Researcher: The target is a putative DNA-binding protein from the TACK group, possibly just one domain of it.

Its sequence is: MLEVQPPISRFFPFPQSNRAPIYLEPAELEALRLVDLEGLSQEDAGERMKVSRGTVWRLLQSARKKVVQALTEGRPIFINP

The starting antibody Fv is: VH: EVQLVESGGGLVQPGGSLRLSCAASGFILRLYYMHWVRQAPGKGLEWVAGIYSYTGYTYYADSVKGRFTISADTSKNTAYLQMNSLRAEDTAVYYCARRPMGSYPGLDYWGQGTLVTVSS VL: DIQMTQSPSSLSASVGDRVTITCRASQFIIYANVAWYQQKPGKAPKLLIYGVSNLQSGVPSRFSGSGSGTDFTLTISSLQPEDFATYYCQQYDENRYTFGQGTKVEIK

Where does the Fv sit?

Modeller: It covers the stretch around target Tyr23 and Glu25, neighbouring helices, and the chain's end at Asn80 and Pro81. Numbering is sequential along each chain. Every structure and binding effect here is computed, not measured.

Researcher: The first step is heavy Tyr54→Arg in CDR-H2, where tyrosine rests against target Ala27, Glu30 and Met49. Is predicted binding increased, decreased or unchanged?

Modeller: Greatly decreased. No reliable pose emerges, so the new contacts are unknown. Arginine may be a poor substitute for a flat ring against these helices.

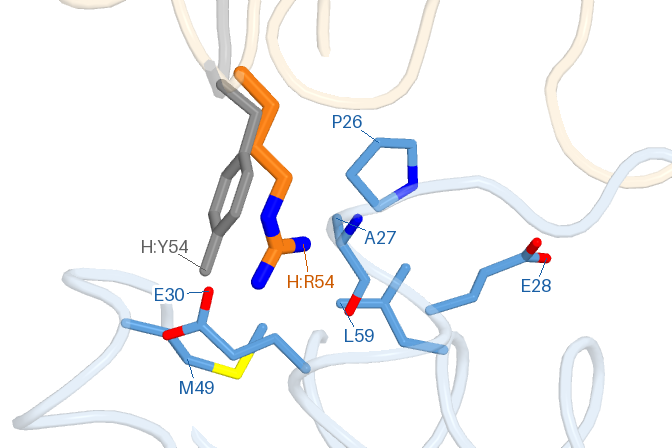
Heavy Tyr54→Arg is overlaid on the starting pose, old side chain gray and new orange, with target residues including Ala27, Glu30 and Met49 in blue. Each close-up shows one of several predicted models, with close polar atoms joined by dashes; the description keeps to bonds found in a majority of the models.

Researcher: How does heavy Tyr54→Val, replacing the same ring, stack up against the parent, our best design so far?

Modeller: Far behind on predicted binding, again without a trustworthy pose. Valine is hydrophobic but probably too short to cover that patch.

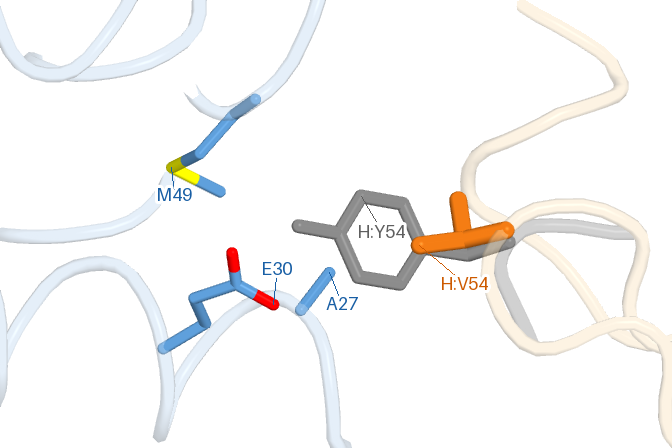
Heavy Tyr54→Val is overlaid on the parent's pose beside target Ala27, Glu30 and Met49.

Researcher: Light Tyr92 in CDR-L3 lies against target Tyr23 and hydrogen-bonds to Asn80. Is light Tyr92→Arg predicted to bind less well?

Modeller: Yes, much less well. Its placement is uncertain, but losing the contact between aromatic rings is a plausible cost.

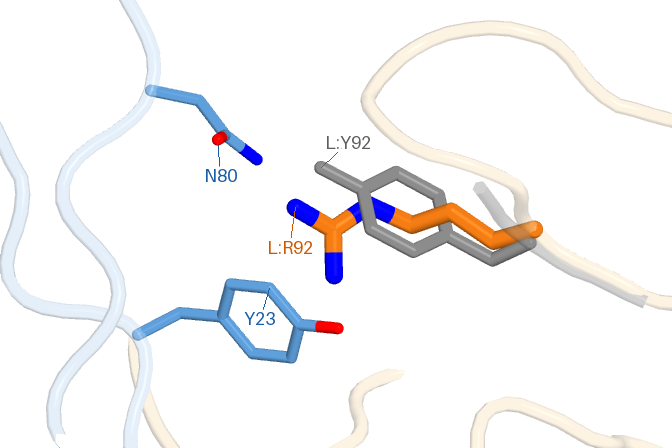
Light Tyr92→Arg is overlaid on the parent's pose beside target Tyr23 and Asn80.

Researcher: Next, heavy Tyr54→Asp comes with heavy Tyr33→Asn. In CDR-H1, Tyr33 touches target Glu25 and Pro81 and hydrogen-bonds to the backbone of Asn80 and Pro81. Is the computed effect on affinity positive, negative or null?

Modeller: Strongly negative, with no dependable pose. Two rings disappear, and aspartate might repel target Glu30, but these effects cannot be separated.

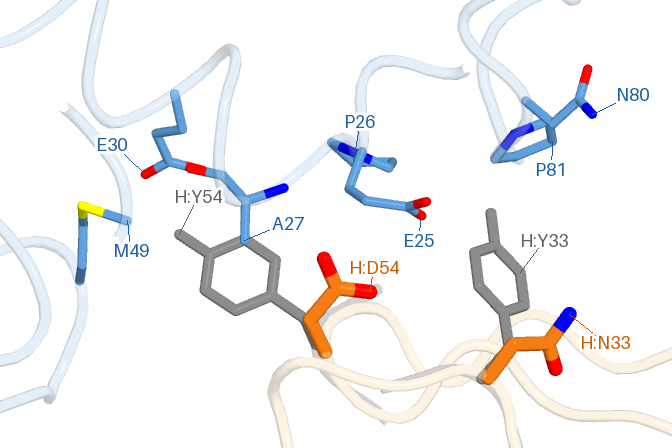
Heavy Tyr54→Asp and Tyr33→Asn are overlaid on the parent's pose near target Glu25, Glu30, Met49 and Pro81.

Researcher: Heavy Leu31 in CDR-H1 only grazes target Ala27, Val51 and Thr55. Does heavy Leu31→Trp enhance predicted affinity?

Modeller: No, it is sharply diminished, and the pose is unresolved. Tryptophan may be too bulky here. The starting design remains the parent.

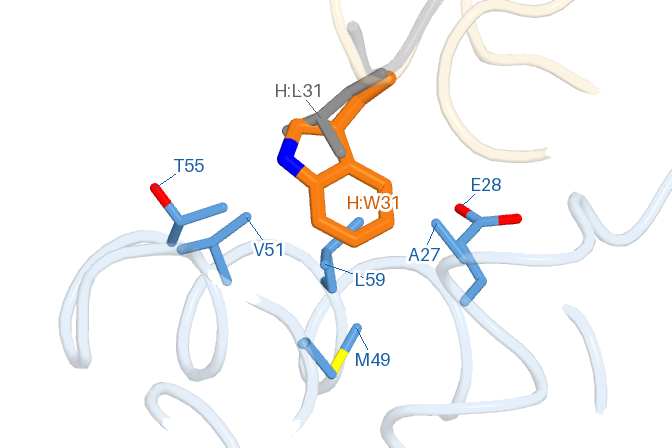
Heavy Leu31→Trp is overlaid on the parent's pose near target Ala27, Val51 and Thr55.

Researcher: Heavy Tyr33→Arg replaces the ring beside target Glu25 and Pro81, while heavy Gly106→Asp changes a CDR-H3 residue with no stable contact. How would you classify the effect?

Modeller: Predicted binding is increased, and this becomes the parent. Heavy Arg33 keeps the hydrogen bonds to the target's Asn80 and Pro81 backbone and adds a salt bridge to Glu25. That charge pairing plausibly helps, though heavy Asp106, still without stable contact, could act through loop shape.

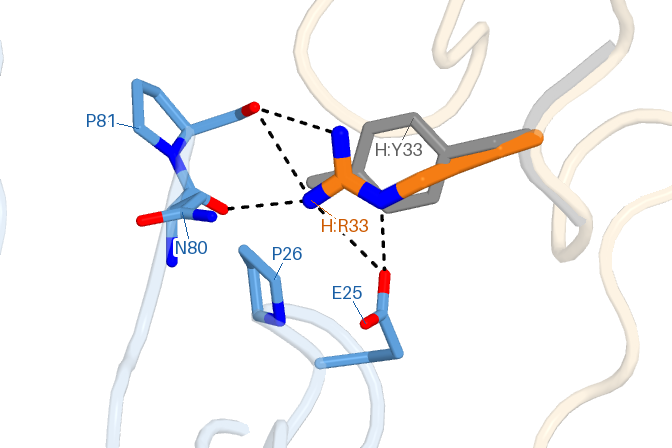
Heavy Tyr33→Arg is shown with target Glu25, Pro26, Asn80 and Pro81.

Researcher: In CDR-H3, heavy Pro100 has no lasting contact, and heavy Ser103 hydrogen-bonds to target Gln69. How does Pro100→Ser with Ser103→Gly compare with the parent?

Modeller: Ahead on modelled binding, so both carry forward. Heavy Gly103 forms a backbone-to-backbone hydrogen bond with target Tyr23, although heavy Gly102 loses its bond to target Lys66. A more flexible loop may settle better, and either substitution could contribute.

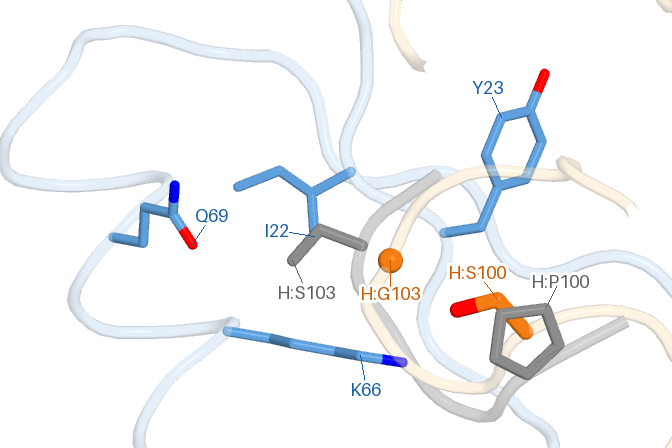
Heavy Ser103→Gly and Pro100→Ser are shown with target Ile22, Tyr23, Lys66 and Gln69.

Researcher: Does heavy Gly103→Leu, at the residue now bonded to target Tyr23, weaken predicted binding?

Modeller: Yes, it does. Leucine reaches target Ile22, Lys66 and Gln69, but the bond to Tyr23 disappears. Glycine's small size or backbone freedom seems worth more than added packing.

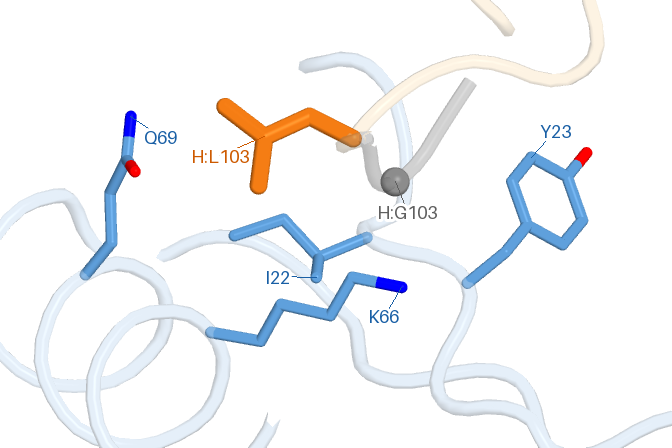
Heavy Gly103→Leu is shown with target Ile22, Tyr23, Lys66 and Gln69.

Researcher: Heavy Gly56→Ala changes a CDR-H2 residue without stable contact, and light Ile30→Ser changes a CDR-L1 residue touching target Asn18. Is the effect positive, negative or null?

Modeller: About null for predicted affinity, so the parent stays. The alanine gains no contact and the serine just brushes target Asn18, suggesting that this packing matters little.

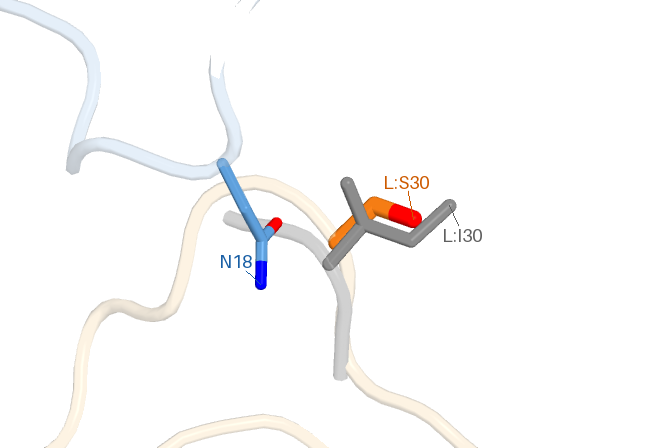
Light Ile30→Ser is shown with target Asn18.

Researcher: Light Glu94 in CDR-L3 pairs with target Arg10 in the starting design but has no persistent contact in the parent. Does light Glu94→Asp enhance affinity?

Modeller: Yes, predicted affinity is enhanced, and this is the new parent. Aspartate has no persistent contact either. Light Asn33 gains packing against target Tyr23, while light Tyr31 loses target Phe12, Gln16 and Pro76. The contacts do not clearly explain the gain.

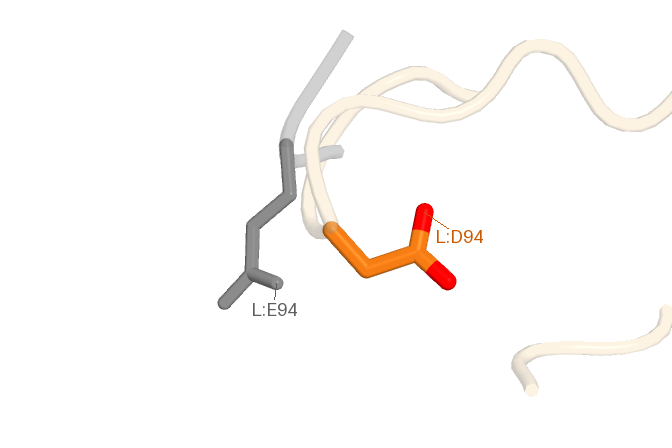
Light Glu94→Asp is shown with no target residue near enough to draw.

Researcher: Heavy Thr55 in CDR-H2 touches target Pro26 and Pro81, and light Tyr31 in CDR-L1 touches target Pro21 and Phe78. Does heavy Thr55→Leu with light Tyr31→Pro leave binding increased, decreased or unchanged?

Modeller: Decreased, in the prediction. Leucine keeps threonine's partners, but proline meets target Ala20 instead of Pro21 and Phe78, and light Asn95 loses its hydrogen bond to target Asn80. Lost aromatic packing or a stiffened loop may be responsible.

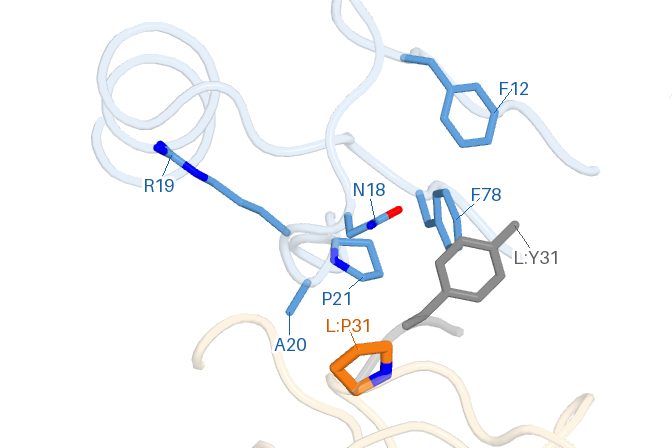
Light Tyr31→Pro is shown with target Ala20, Pro21 and Phe78.

Researcher: Heavy Arg30 in CDR-H1 hydrogen-bonds to the target's Met49 backbone, and light Tyr92 rests on target Tyr23. Where does heavy Arg30→Lys with light Tyr92→Arg stand against the parent?

Modeller: Far behind in predicted binding. Both new residues keep those contacts, and light Asp94 gains a salt bridge to target Arg10, though light Asn95 loses its bond to target Asn80. Light Tyr92→Arg is the likelier cause, given its earlier result alone.

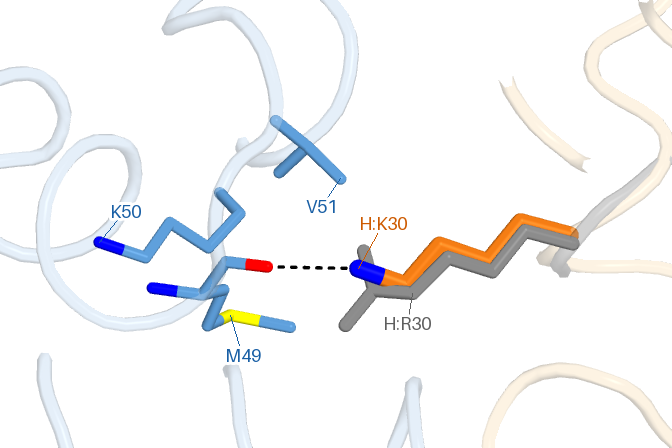
Heavy Arg30→Lys is shown with target Met49, Lys50 and Val51.

Researcher: Heavy Tyr59 in CDR-H2 hydrogen-bonds to the target's Pro81 backbone. Light Asn33 in CDR-L1 touches and hydrogen-bonds to target Tyr23. Does heavy Tyr59→Val with light Asn33→Lys bind less well?

Modeller: Yes, it is expected to. Valine makes no lasting contact, and lysine lies against target Pro21 and Tyr23 without the hydrogen bond. The missing polar contacts probably outweigh the new packing.

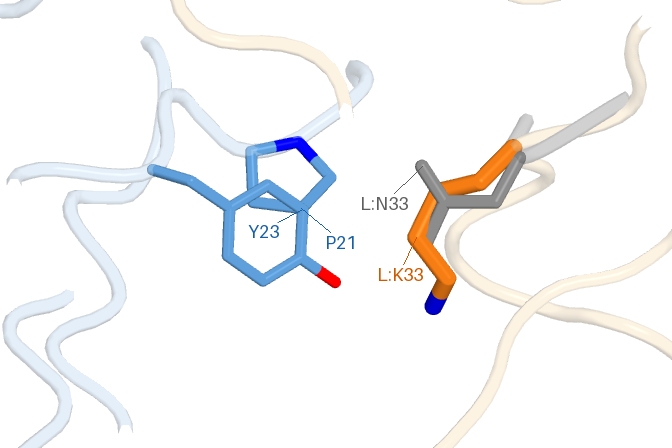
Light Asn33→Lys is shown with target Pro21 and Tyr23.

Researcher: Heavy Tyr57→Trp replaces a CDR-H2 ring on target Pro81, and light Asn33→Ser replaces that same partner of target Tyr23. Is the computed effect on affinity positive, negative or null?

Modeller: Negative. The pose shifts, tryptophan meets target Pro26 instead, and serine scarcely reaches Tyr23. Either the larger ring or the shorter polar side chain could unsettle the fit.

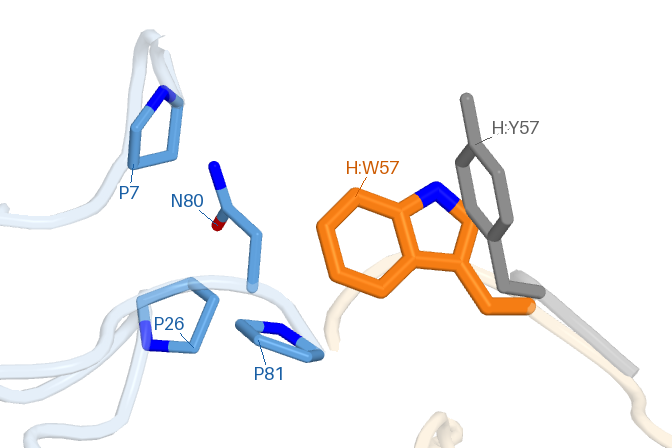
Heavy Tyr57→Trp is shown with target Pro7, Pro26, Asn80 and Pro81.

Researcher: Heavy Arg33 holds target Glu25, Asn80 and Pro81, and heavy Gly103 bonds to target Tyr23. Does Arg33→Met with Gly103→Ala enhance predicted affinity?

Modeller: No, it is greatly diminished. Alanine preserves the backbone bond, but methionine only skims target Pro81. Losing arginine's salt bridge and hydrogen bonds is the likely cost, though alanine may add to it.

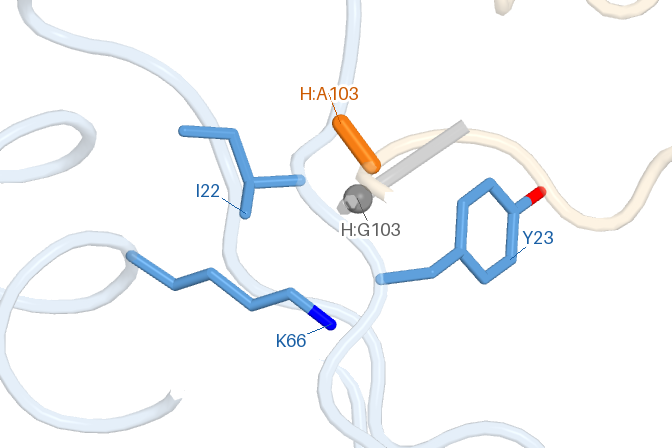
Heavy Gly103→Ala is shown with target Ile22, Tyr23 and Lys66.

Researcher: Heavy Arg33→Tyr restores the ring beside target Glu25, while light Tyr31→Arg replaces the ring on target Pro21 and Phe78. How would you classify this step?

Modeller: Predicted binding is decreased. The arginine touches target Phe12, Asn18 and Arg19 and hydrogen-bonds to Gln16 and the Ser17 backbone. Heavy Tyr33 keeps the bonds to the target's end but cannot form the salt bridge, a loss the new contacts may not repay.

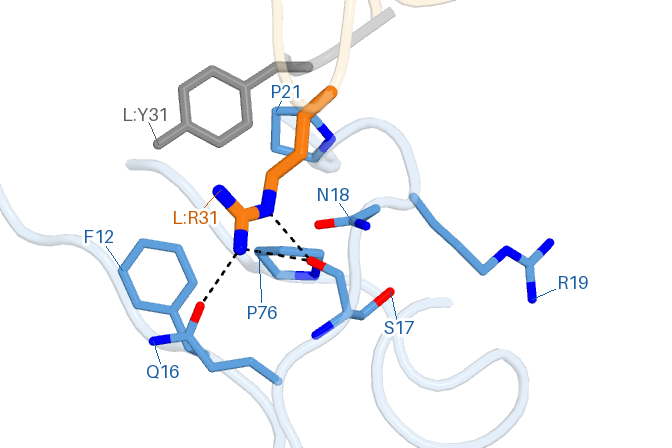
Light Tyr31→Arg is shown with target Phe12, Gln16, Ser17, Asn18 and Arg19.

Researcher: Heavy Tyr57→Asn and Gly103→Lys change residues contacting target Pro81 and Tyr23, respectively. How does the pair stack up against the parent?

Modeller: Behind it on modelled binding. Lysine keeps the backbone bond and reaches target Ile22, Lys66 and Gln69, while asparagine makes only glancing contacts. Either losing the ring or replacing glycine could account for it.

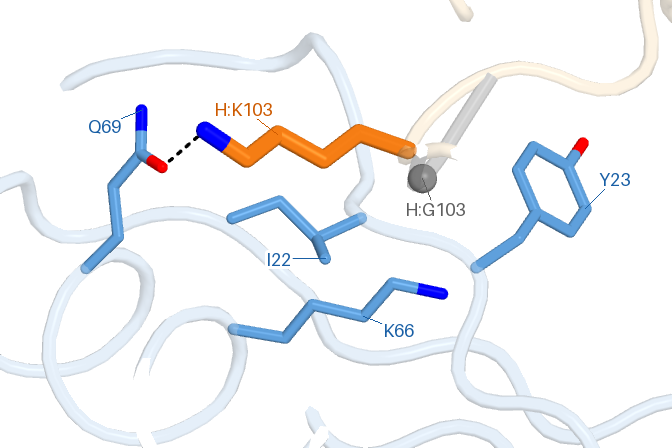
Heavy Gly103→Lys is shown with target Ile22, Tyr23, Lys66 and Gln69.

Researcher: Heavy Gly103→Tyr changes that partner of target Tyr23 again, and light Asn95→Val changes a CDR-L3 residue hydrogen-bonded to target Asn80. Is binding weaker?

Modeller: Yes, it is predicted to be far weaker. Tyrosine keeps the backbone bond and contacts target Ile22, Lys66 and Gln69. However, valine loses the bond to target Asn80, and light Asn33 lets go of target Tyr23. Both losses may matter.

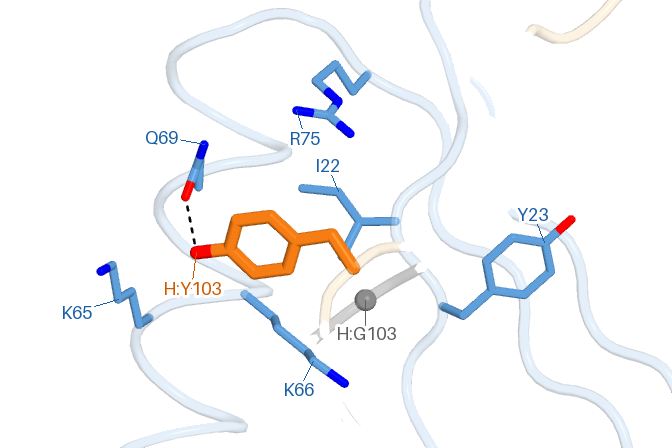
Heavy Gly103→Tyr is shown with target Ile22, Tyr23, Lys66 and Gln69.

Researcher: Which design is best overall?

Modeller: The one with heavy Tyr33→Arg, Pro100→Ser, Ser103→Gly and Gly106→Asp, plus light Glu94→Asp. Its predicted binding is far better than the starting design's, and its interface is modelled with confidence.

Its sequence is: VH: EVQLVESGGGLVQPGGSLRLSCAASGFILRLYRMHWVRQAPGKGLEWVAGIYSYTGYTYYADSVKGRFTISADTSKNTAYLQMNSLRAEDTAVYYCARRSMGGYPDLDYWGQGTLVTVSS VL: DIQMTQSPSSLSASVGDRVTITCRASQFIIYANVAWYQQKPGKAPKLLIYGVSNLQSGVPSRFSGSGSGTDFTLTISSLQPEDFATYYCQQYDDNRYTFGQGTKVEIK

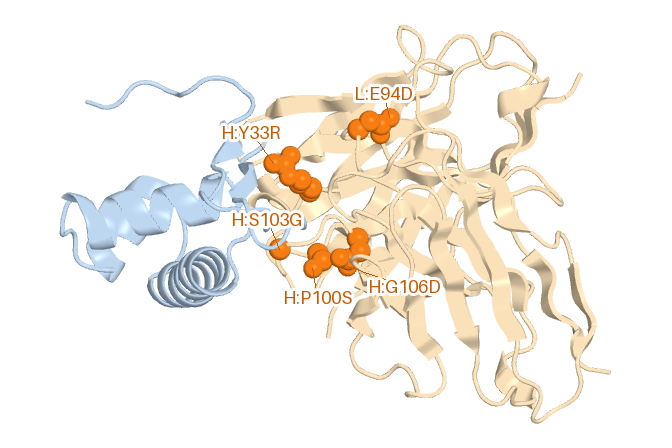
The final complex shows the target in pale blue and the binder in pale orange, with side chains that differ from the start as orange spheres.

Researcher: What does this target want from a binder?

Modeller: The predictions favor arginine at heavy 33, joining heavy Arg99 at target Glu25 while hydrogen-bonding to the target's end, although the evidence comes from paired substitutions. They favor tyrosine at heavy 54, against target Ala27 and Met49. Around target Tyr23, they favor tyrosine at light 92 and glycine at heavy 103. Aspartate is preferred to glutamate at light 94, for unclear reasons.

Paired steps more tentatively support keeping the rings of heavy Tyr57 and light Tyr31, and the hydrogen bonds of heavy Tyr59, light Asn33 and light Asn95. The predictions argue against tryptophan at heavy 31, arginine at heavy 54 or light 92, small residues at heavy 54, and bulky side chains at heavy 103, even when these add contacts.